Substitutions in a minibinder against TsaE

The target was tRNA threonylcarbamoyladenosine biosynthesis protein TsaE.

Target sequence: MQQDKGGLTVDKSHSEAQFQLTSSGPEDTQRLAAWLADKAEPGTVIGLDGDLGAGKTAFSQGFAKQLGVSGVVNSPTFTIIKEYAGRLPLYHMDVYRLSLDEADELGLDEYFYGDGVCIVEWSRLITELLPEQYLHIHMETIDEFHRTITLTSVGEPYGSWCRELTEKWGK

Starting binder sequence: SREEAEQQLKIVERQGYFLERLFEELAASGSGSEARTIMRMIEEMLDIVRESMRTLIDIIRAMQ

Computed backbone of the complex, before any changes:
Amino acid sequence: MQQDKGGLTVDKSHSEAQFQLTSSGPEDTQRLAAWLADKAEPGTVIGLDGDLGAGKTAFSQGFAKQLGVSGVVNSPTFTIIKEYAGRLPLYHMDVYRLSLDEADELGLDEYFYGDGVCIVEWSRLITELLPEQYLHIHMETIDEFHRTITLTSVGEPYGSWCRELTEKWGK
Amino acid sequence: SREEAEQQLKIVERQGYFLERLFEELAASGSGSEARTIMRMIEEMLDIVRESMRTLIDIIRAMQ
Repeated sequence: MQQDKGGLTVDKSHSEAQFQLTSSGPEDTQRLAAWLADKAEPGTVIGLDGDLGAGKTAFSQGFAKQLGVSGVVNSPTFTIIKEYAGRLPLYHMDVYRLSLDEADELGLDEYFYGDGVCIVEWSRLITELLPEQYLHIHMETIDEFHRTITLTSVGEPYGSWCRELTEKWGK
Repeated sequence: SREEAEQQLKIVERQGYFLERLFEELAASGSGSEARTIMRMIEEMLDIVRESMRTLIDIIRAMQ
């Protein structure tokens, strides 16, 4: 929705576009992850949330593979931040163990506004520290083989990514 | 008690850190089916340790 009554019309950065799909297995999840990896540019921040077993590992592995990271990635639950080399640096983070104050002390802005791409697991715990623009992904288990993956954009270019997926995914 | 949960959390965190480092060492140096089998087993163990950690953290936070 556009407001055009004397205010700044550019204040659409907090409006949200959504894209949702049902994944029938890790390959579907990895295909979406690969599409997003191809869109990624320096400063890309993706929040990745969802229950255990909801497919976050498949997403992260598919994203990293498409970005050109060699080897296997896993959640840095206890190491907090892992760095990988790909087409862009990949900074994979898990903030579950951290209080908001502890996360703030890490100086995450250097990663968020830096030269690479961030995947932040449990990002809802540190929403206040995320940049003004980011992509949120929520993964939810439906059954043994199916997951719902919901992308919610916060600002651009993530809104345009969600709209493009809505128009083109599965076609 | 809160103190007991905090002590248990430190143990769980140490276990998790060790398992993540072992995974990384195998991923960096290991190849073949045996290494991948061990890495899968480590991931299953990490899932358990992660759940324990989250439970303990939730308990500790609820005691504040």

However plausible, the structures and binding effects described here were predicted, not measured.

With Val12Ile/Glu13Lys/Arg61Pro, computed binding went down sharply from the starting design, and no reliable complex emerged. In the binder's first helix, Glu13 had formed a salt bridge with target Arg97, while Val12 and second-helix Arg61 had only grazed TsaE. Lysine could have repelled Arg97 and proline could have distorted its helix, but their effects were not separated.

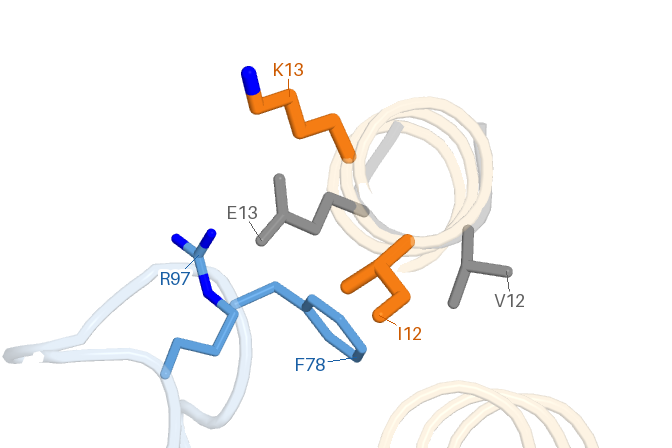
Glu13Lys and Val12Ile overlaid on the earlier pose, with old side chains gray, new ones orange, and target Phe78 and Arg97 blue. Throughout, dashed lines are the polar contacts of just the one model drawn; the discussion ignores those that don't recur across predictions.

Glu13Lys/Met39Trp also underperformed badly in silico, leaving the binding mode uncertain. Since binder Met39 had made no consistent contact, the charge reversal facing target Arg97 was the likelier cause.

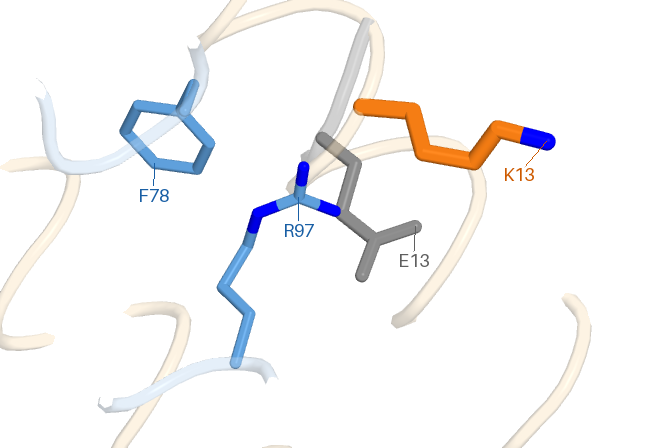
Glu13Lys on the earlier pose, beside target Phe78 and Arg97.

Arg61Val raised predicted affinity, and this mutant became the working design. Valine gave up arginine's marginal contacts with target Tyr96 and Leu98, while binder Glu13 and Arg21 gained packing against target Phe78 and Thr79, respectively. The benefit therefore seemed indirect.

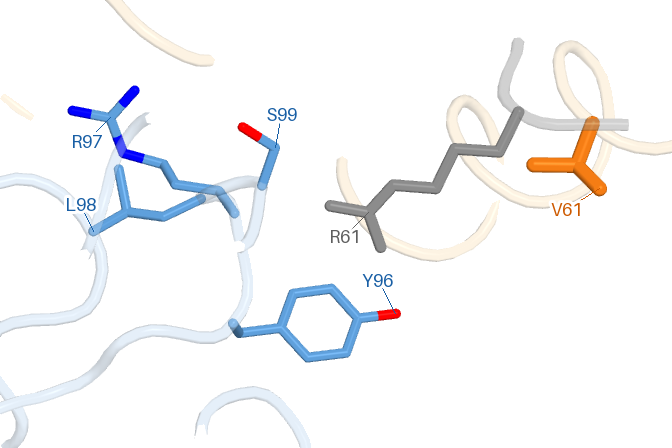
Arg61Val near target Tyr96, Arg97, Leu98 and Ser99.

For Arg50Gln, predicted affinity fell steeply, and the binder could not be placed with confidence. From the second helix, Arg50 had hydrogen-bonded to target Thr77 and the Ser75 backbone while lying against Thr77 and Phe78. The shorter, neutral glutamine probably could not maintain this network.

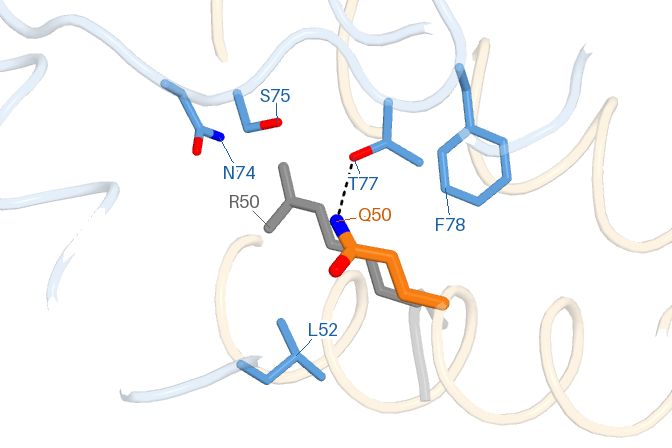
Arg50Gln with target Ser75, Thr77 and Phe78.

Glu24Asp/Arg54Tyr outperformed the working design in silico, and both substitutions were kept. Binder Asp24 formed a salt bridge with target Lys82, which Glu24 had made at the start but had since lost. Binder Tyr54 retained arginine's contact with target Tyr96 and also reached Leu52, a surface plausibly suited to an aromatic ring. Either substitution could have supplied the gain.

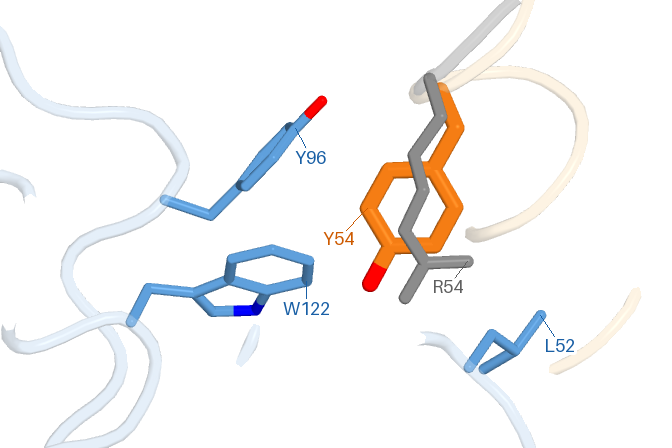
Arg54Tyr among target Leu52, Tyr96 and Trp122.

The reversion Val61Arg left computed binding about level, so valine stayed. Arginine again brushed target Tyr96 and Leu98, binder Ile57 gained contact with target Arg97, and binder Glu13 lost its packing on target Phe78. Valine's earlier advantage apparently depended on the surrounding sequence.

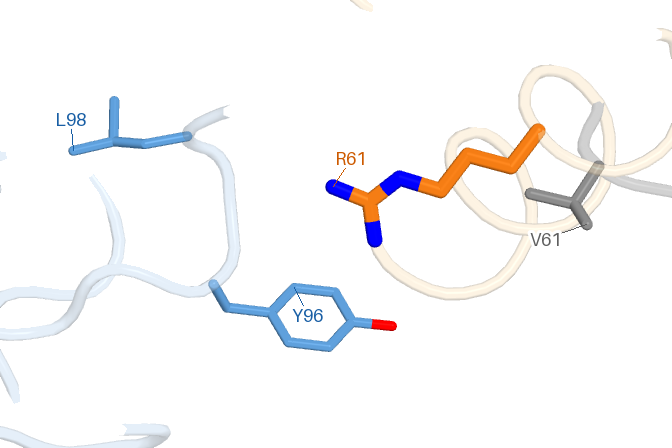
Val61Arg beside target Tyr96 and Leu98.

Glu25Ile made little difference to predicted affinity and was set aside. Neither side chain engaged the target consistently. Binder Asp24 lost its packing against target Lys82 without evident cost.

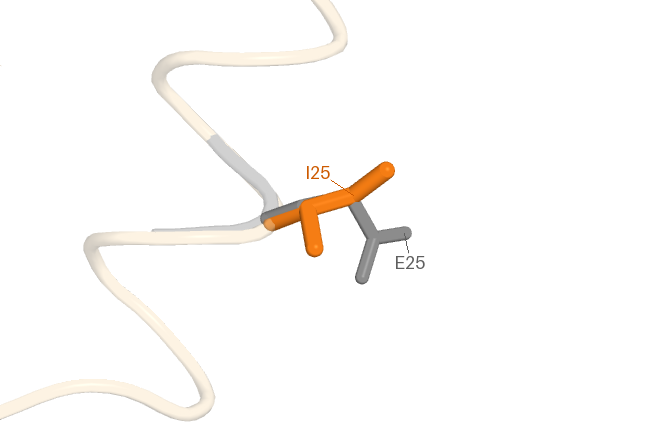
Glu25Ile, with no target residue near enough to draw.

Gly16Asp/Asp24Ser/Glu43Arg sent computed binding far down, with no dependable bound structure. It removed the acid paired with target Lys82, replaced a hydrogen-bond partner of target Asn74, and put a charge where glycine had skimmed target Phe78. Any of these could have contributed.

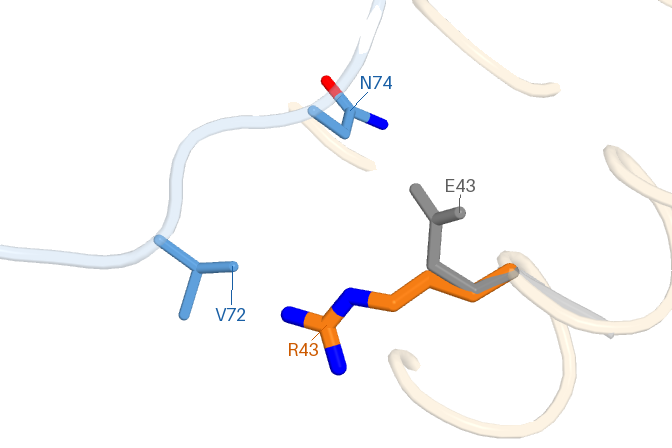
Glu43Arg on the earlier pose, near target Val72 and Asn74.

The Tyr17Arg/Met53Leu mutant greatly underperformed in silico and lacked a well-defined pose. Binder Tyr17 had rested on target Phe78 and Thr79, and binder Met53 on target Thr77, Phe78, Tyr96 and Arg97. Both substitutions thus altered the cover around Phe78, whose nonpolar ring may have been poorly served by an added charge.

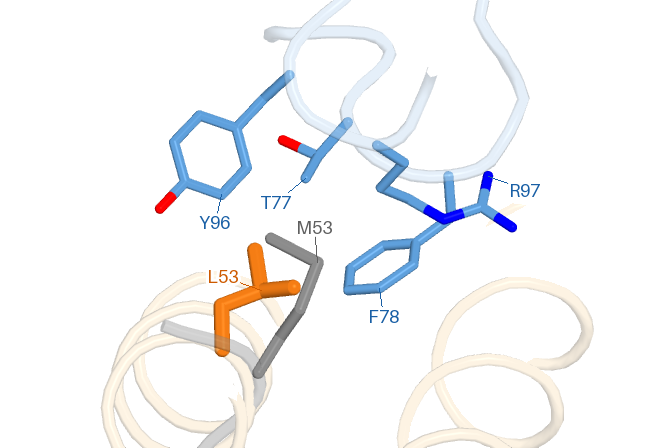
Met53Leu on the earlier pose, with target Thr77, Phe78, Tyr96 and Arg97.

After Glu20Ile/Phe23Tyr/Met53Gln, predicted affinity fell heavily, and no convincing complex was obtained. Binder Glu20 had hydrogen-bonded to the target loop from Thr77 to Thr79, which an isoleucine side chain cannot do. The other substitutions added polarity at packing positions, including where binder Phe23 had met target Val72 and Asn74, so the cause remained ambiguous.

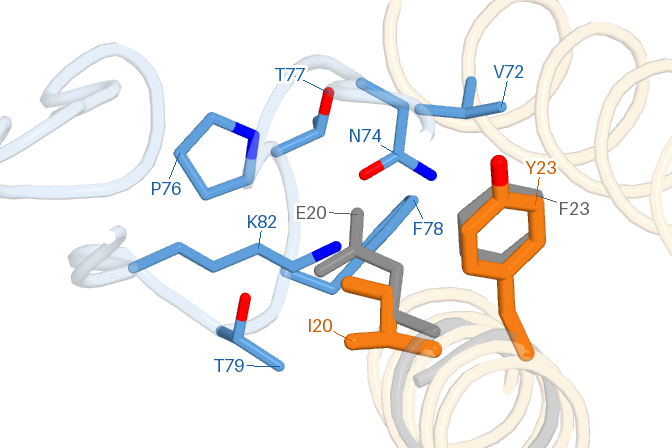
Glu20Ile and Phe23Tyr on the earlier pose, facing target Val72, Asn74 and Pro76 to Thr79.

Glu51Val brought computed binding down sharply and left the binder's placement unresolved. Glu51 had packed only against target Leu52, which hardly explained so large a loss. Valine's low helix propensity may have mattered at this site.

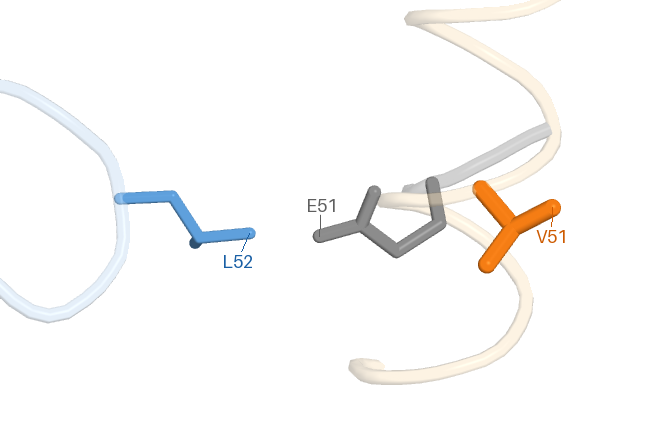
Glu51Val on the earlier pose, next to target Leu52.

With Glu25Ile/Glu51Phe/Ile57Ser, predicted affinity rose, and all three substitutions entered the working design. The contacts did not explain the gain: binder Ile25 and Phe51 had no steady partners, Ser57 only grazed target Tyr96 where isoleucine had packed, and binder Met53 lost contact with target Thr77. Glutamate itself was evidently dispensable at position 51.

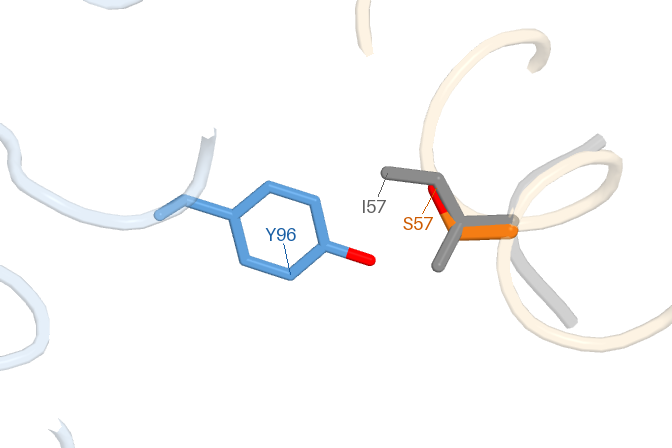
Ile57Ser beside target Tyr96.

Glu20Ile alone underperformed by a wide margin in silico, yielding no trustworthy pose. The glutamate had nestled against target Pro76 to Thr79, hydrogen-bonding to the backbone of Thr77, Phe78 and Thr79 and to the Thr79 side chain. A carboxylate can accept bonds from several backbone amides at once, so isoleucine probably removed a central anchor.

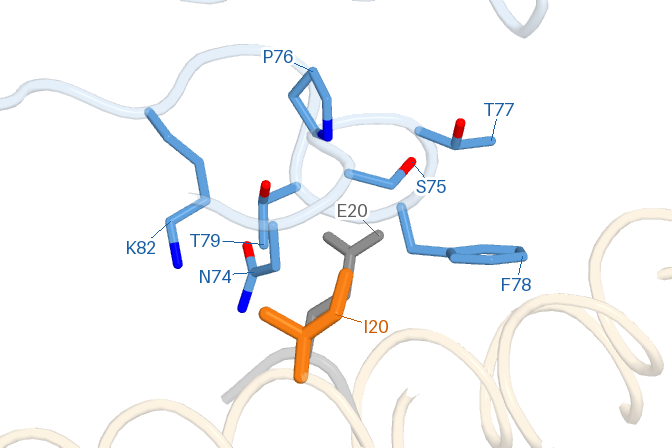
Glu20Ile with target Asn74 to Thr79 and Lys82.

Glu43Asp left predicted affinity essentially unchanged and was not adopted. The shorter acid kept the hydrogen bond to target Asn74 but lost the packing, which apparently contributed little.

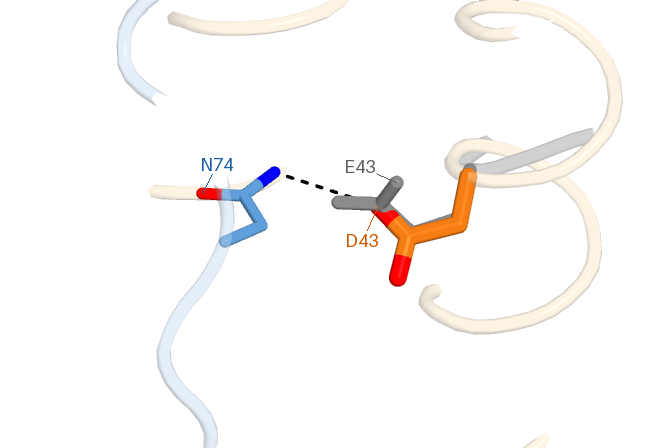
Glu43Asp next to target Asn74.

For Glu13Ser/Phe23Val, computed binding went down. Binder Ser13 lacked the salt bridge and scarcely reached target Phe78 and Arg97, while Val23 lost phenylalanine's contacts with target Val72 and Asn74. Both replacements seemed too short, although their individual costs were unknown.

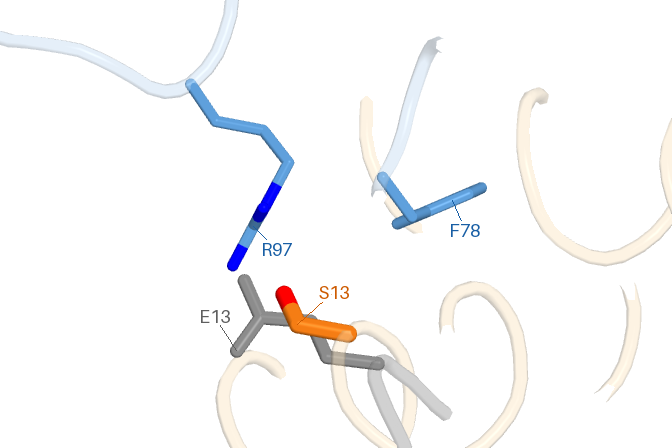
Glu13Ser near target Phe78 and Arg97.

Phe23Ile/Met53Leu roughly matched the working design in silico and was not retained. Like methionine, binder Leu53 packed against target Phe78, Tyr96 and Arg97, whereas Ile23 kept only a glancing contact with target Asn74. New packing by binder Phe51 and Ser57 may have offset losses there and elsewhere. The tolerance of leucine pointed to Tyr17Arg as the likelier problem in the earlier pair.

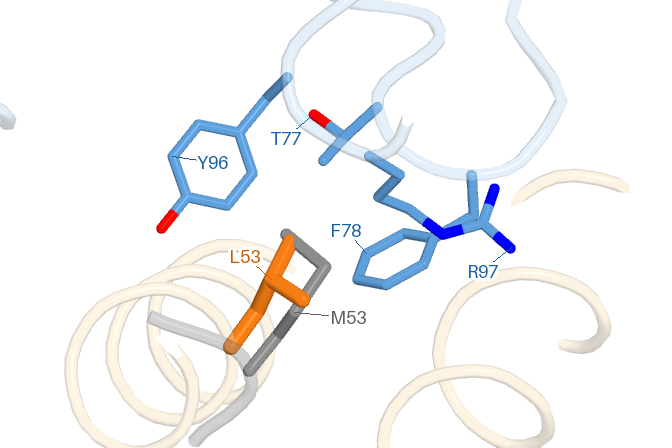
Met53Leu among target Thr77, Phe78, Tyr96 and Arg97.

Gly16Phe caused a large fall in predicted affinity, with no reliable docking arrangement. Glycine had sat at the edge of target Phe78, and a bulky ring probably crowded the space that this residue occupied.

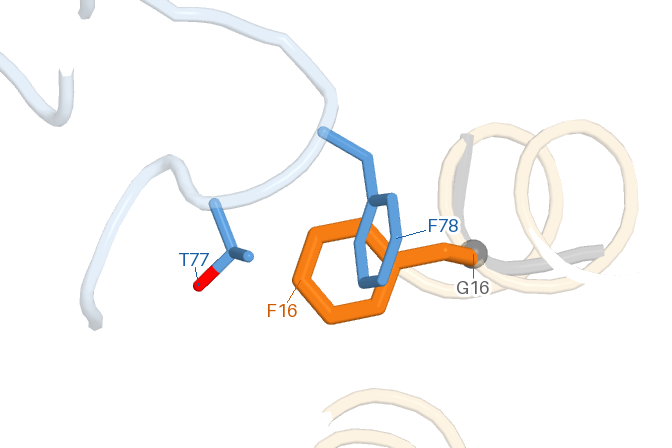
Gly16Phe on the earlier pose, beside target Thr77 and Phe78.

With Gly16Pro/Phe23Leu, computed binding again went far down, and the interface could not be modelled confidently. Proline may have disrupted the first helix beside target Phe78. Losing the ring that met target Val72 and Asn74 seemed a lesser factor, since isoleucine had been tolerated at binder position 23.

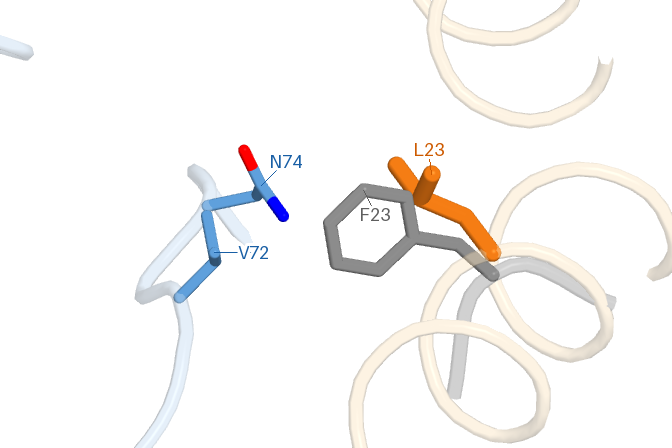
Phe23Leu near target Val72 and Asn74.

Glu13Leu/Phe23Trp underperformed in silico. Binder Leu13 still lay against target Phe78 and Arg97 but could not form the salt bridge, and Trp23 still covered target Val72 and Asn74. Binder Glu43 lost its hydrogen bond to Asn74, and binder Met53 its contact with Arg97. The missing charge, the larger ring or both could have been responsible.

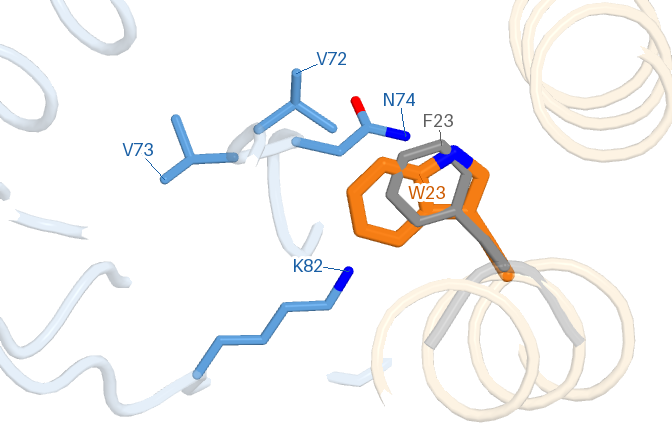
Phe23Trp with target Val72, Val73, Asn74 and Lys82.

The best design overall carried Glu24Asp/Glu25Ile/Glu51Phe/Arg54Tyr/Ile57Ser/Arg61Val. It far outperformed the starting design in silico and had a confidently predicted interface.

Final binder sequence: SREEAEQQLKIVERQGYFLERLFDILAASGSGSEARTIMRMIEEMLDIVRFSMYTLSDIIVAMQ

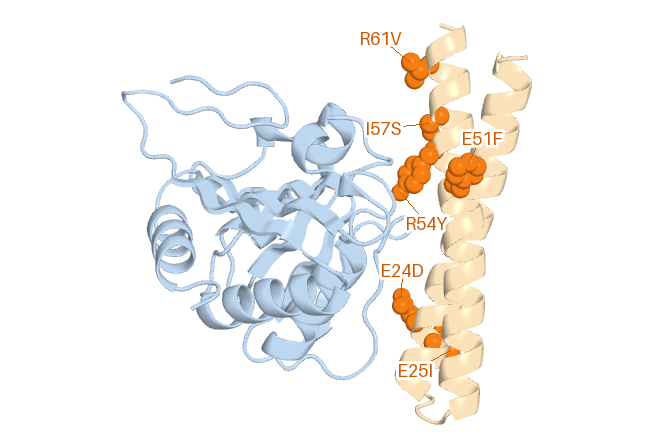
The final complex, with the target pale blue, the binder pale orange and side chains differing from the start as orange spheres.

The predictions favored a binder that gripped the target's Ser75 to Thr79 loop with hydrogen bonds and surrounded its Phe78. Single substitutions gave the clearest support to binder Glu20 and Arg50, charged side chains that reached the loop backbone, and to leaving room at Gly16. In the final model, binder Tyr17, Leu46, Val49 and Met53 supplied aromatic and aliphatic cover for Phe78, with leucine apparently acceptable at position 53.

Around this core, combined substitutions suggested a preference for acids at binder positions 13 and 24, opposite target Arg97 and Lys82, and for tyrosine at 54, against target Leu52, Tyr96 and Trp122. Near target Asn74, either acid served at position 43, and phenylalanine or possibly isoleucine at 23. The predictions disfavored removing the loop anchors, adding bulk at 16 or placing valine at 51 and, less certainly, introducing positive charge at 13 or 17 or proline within either helix.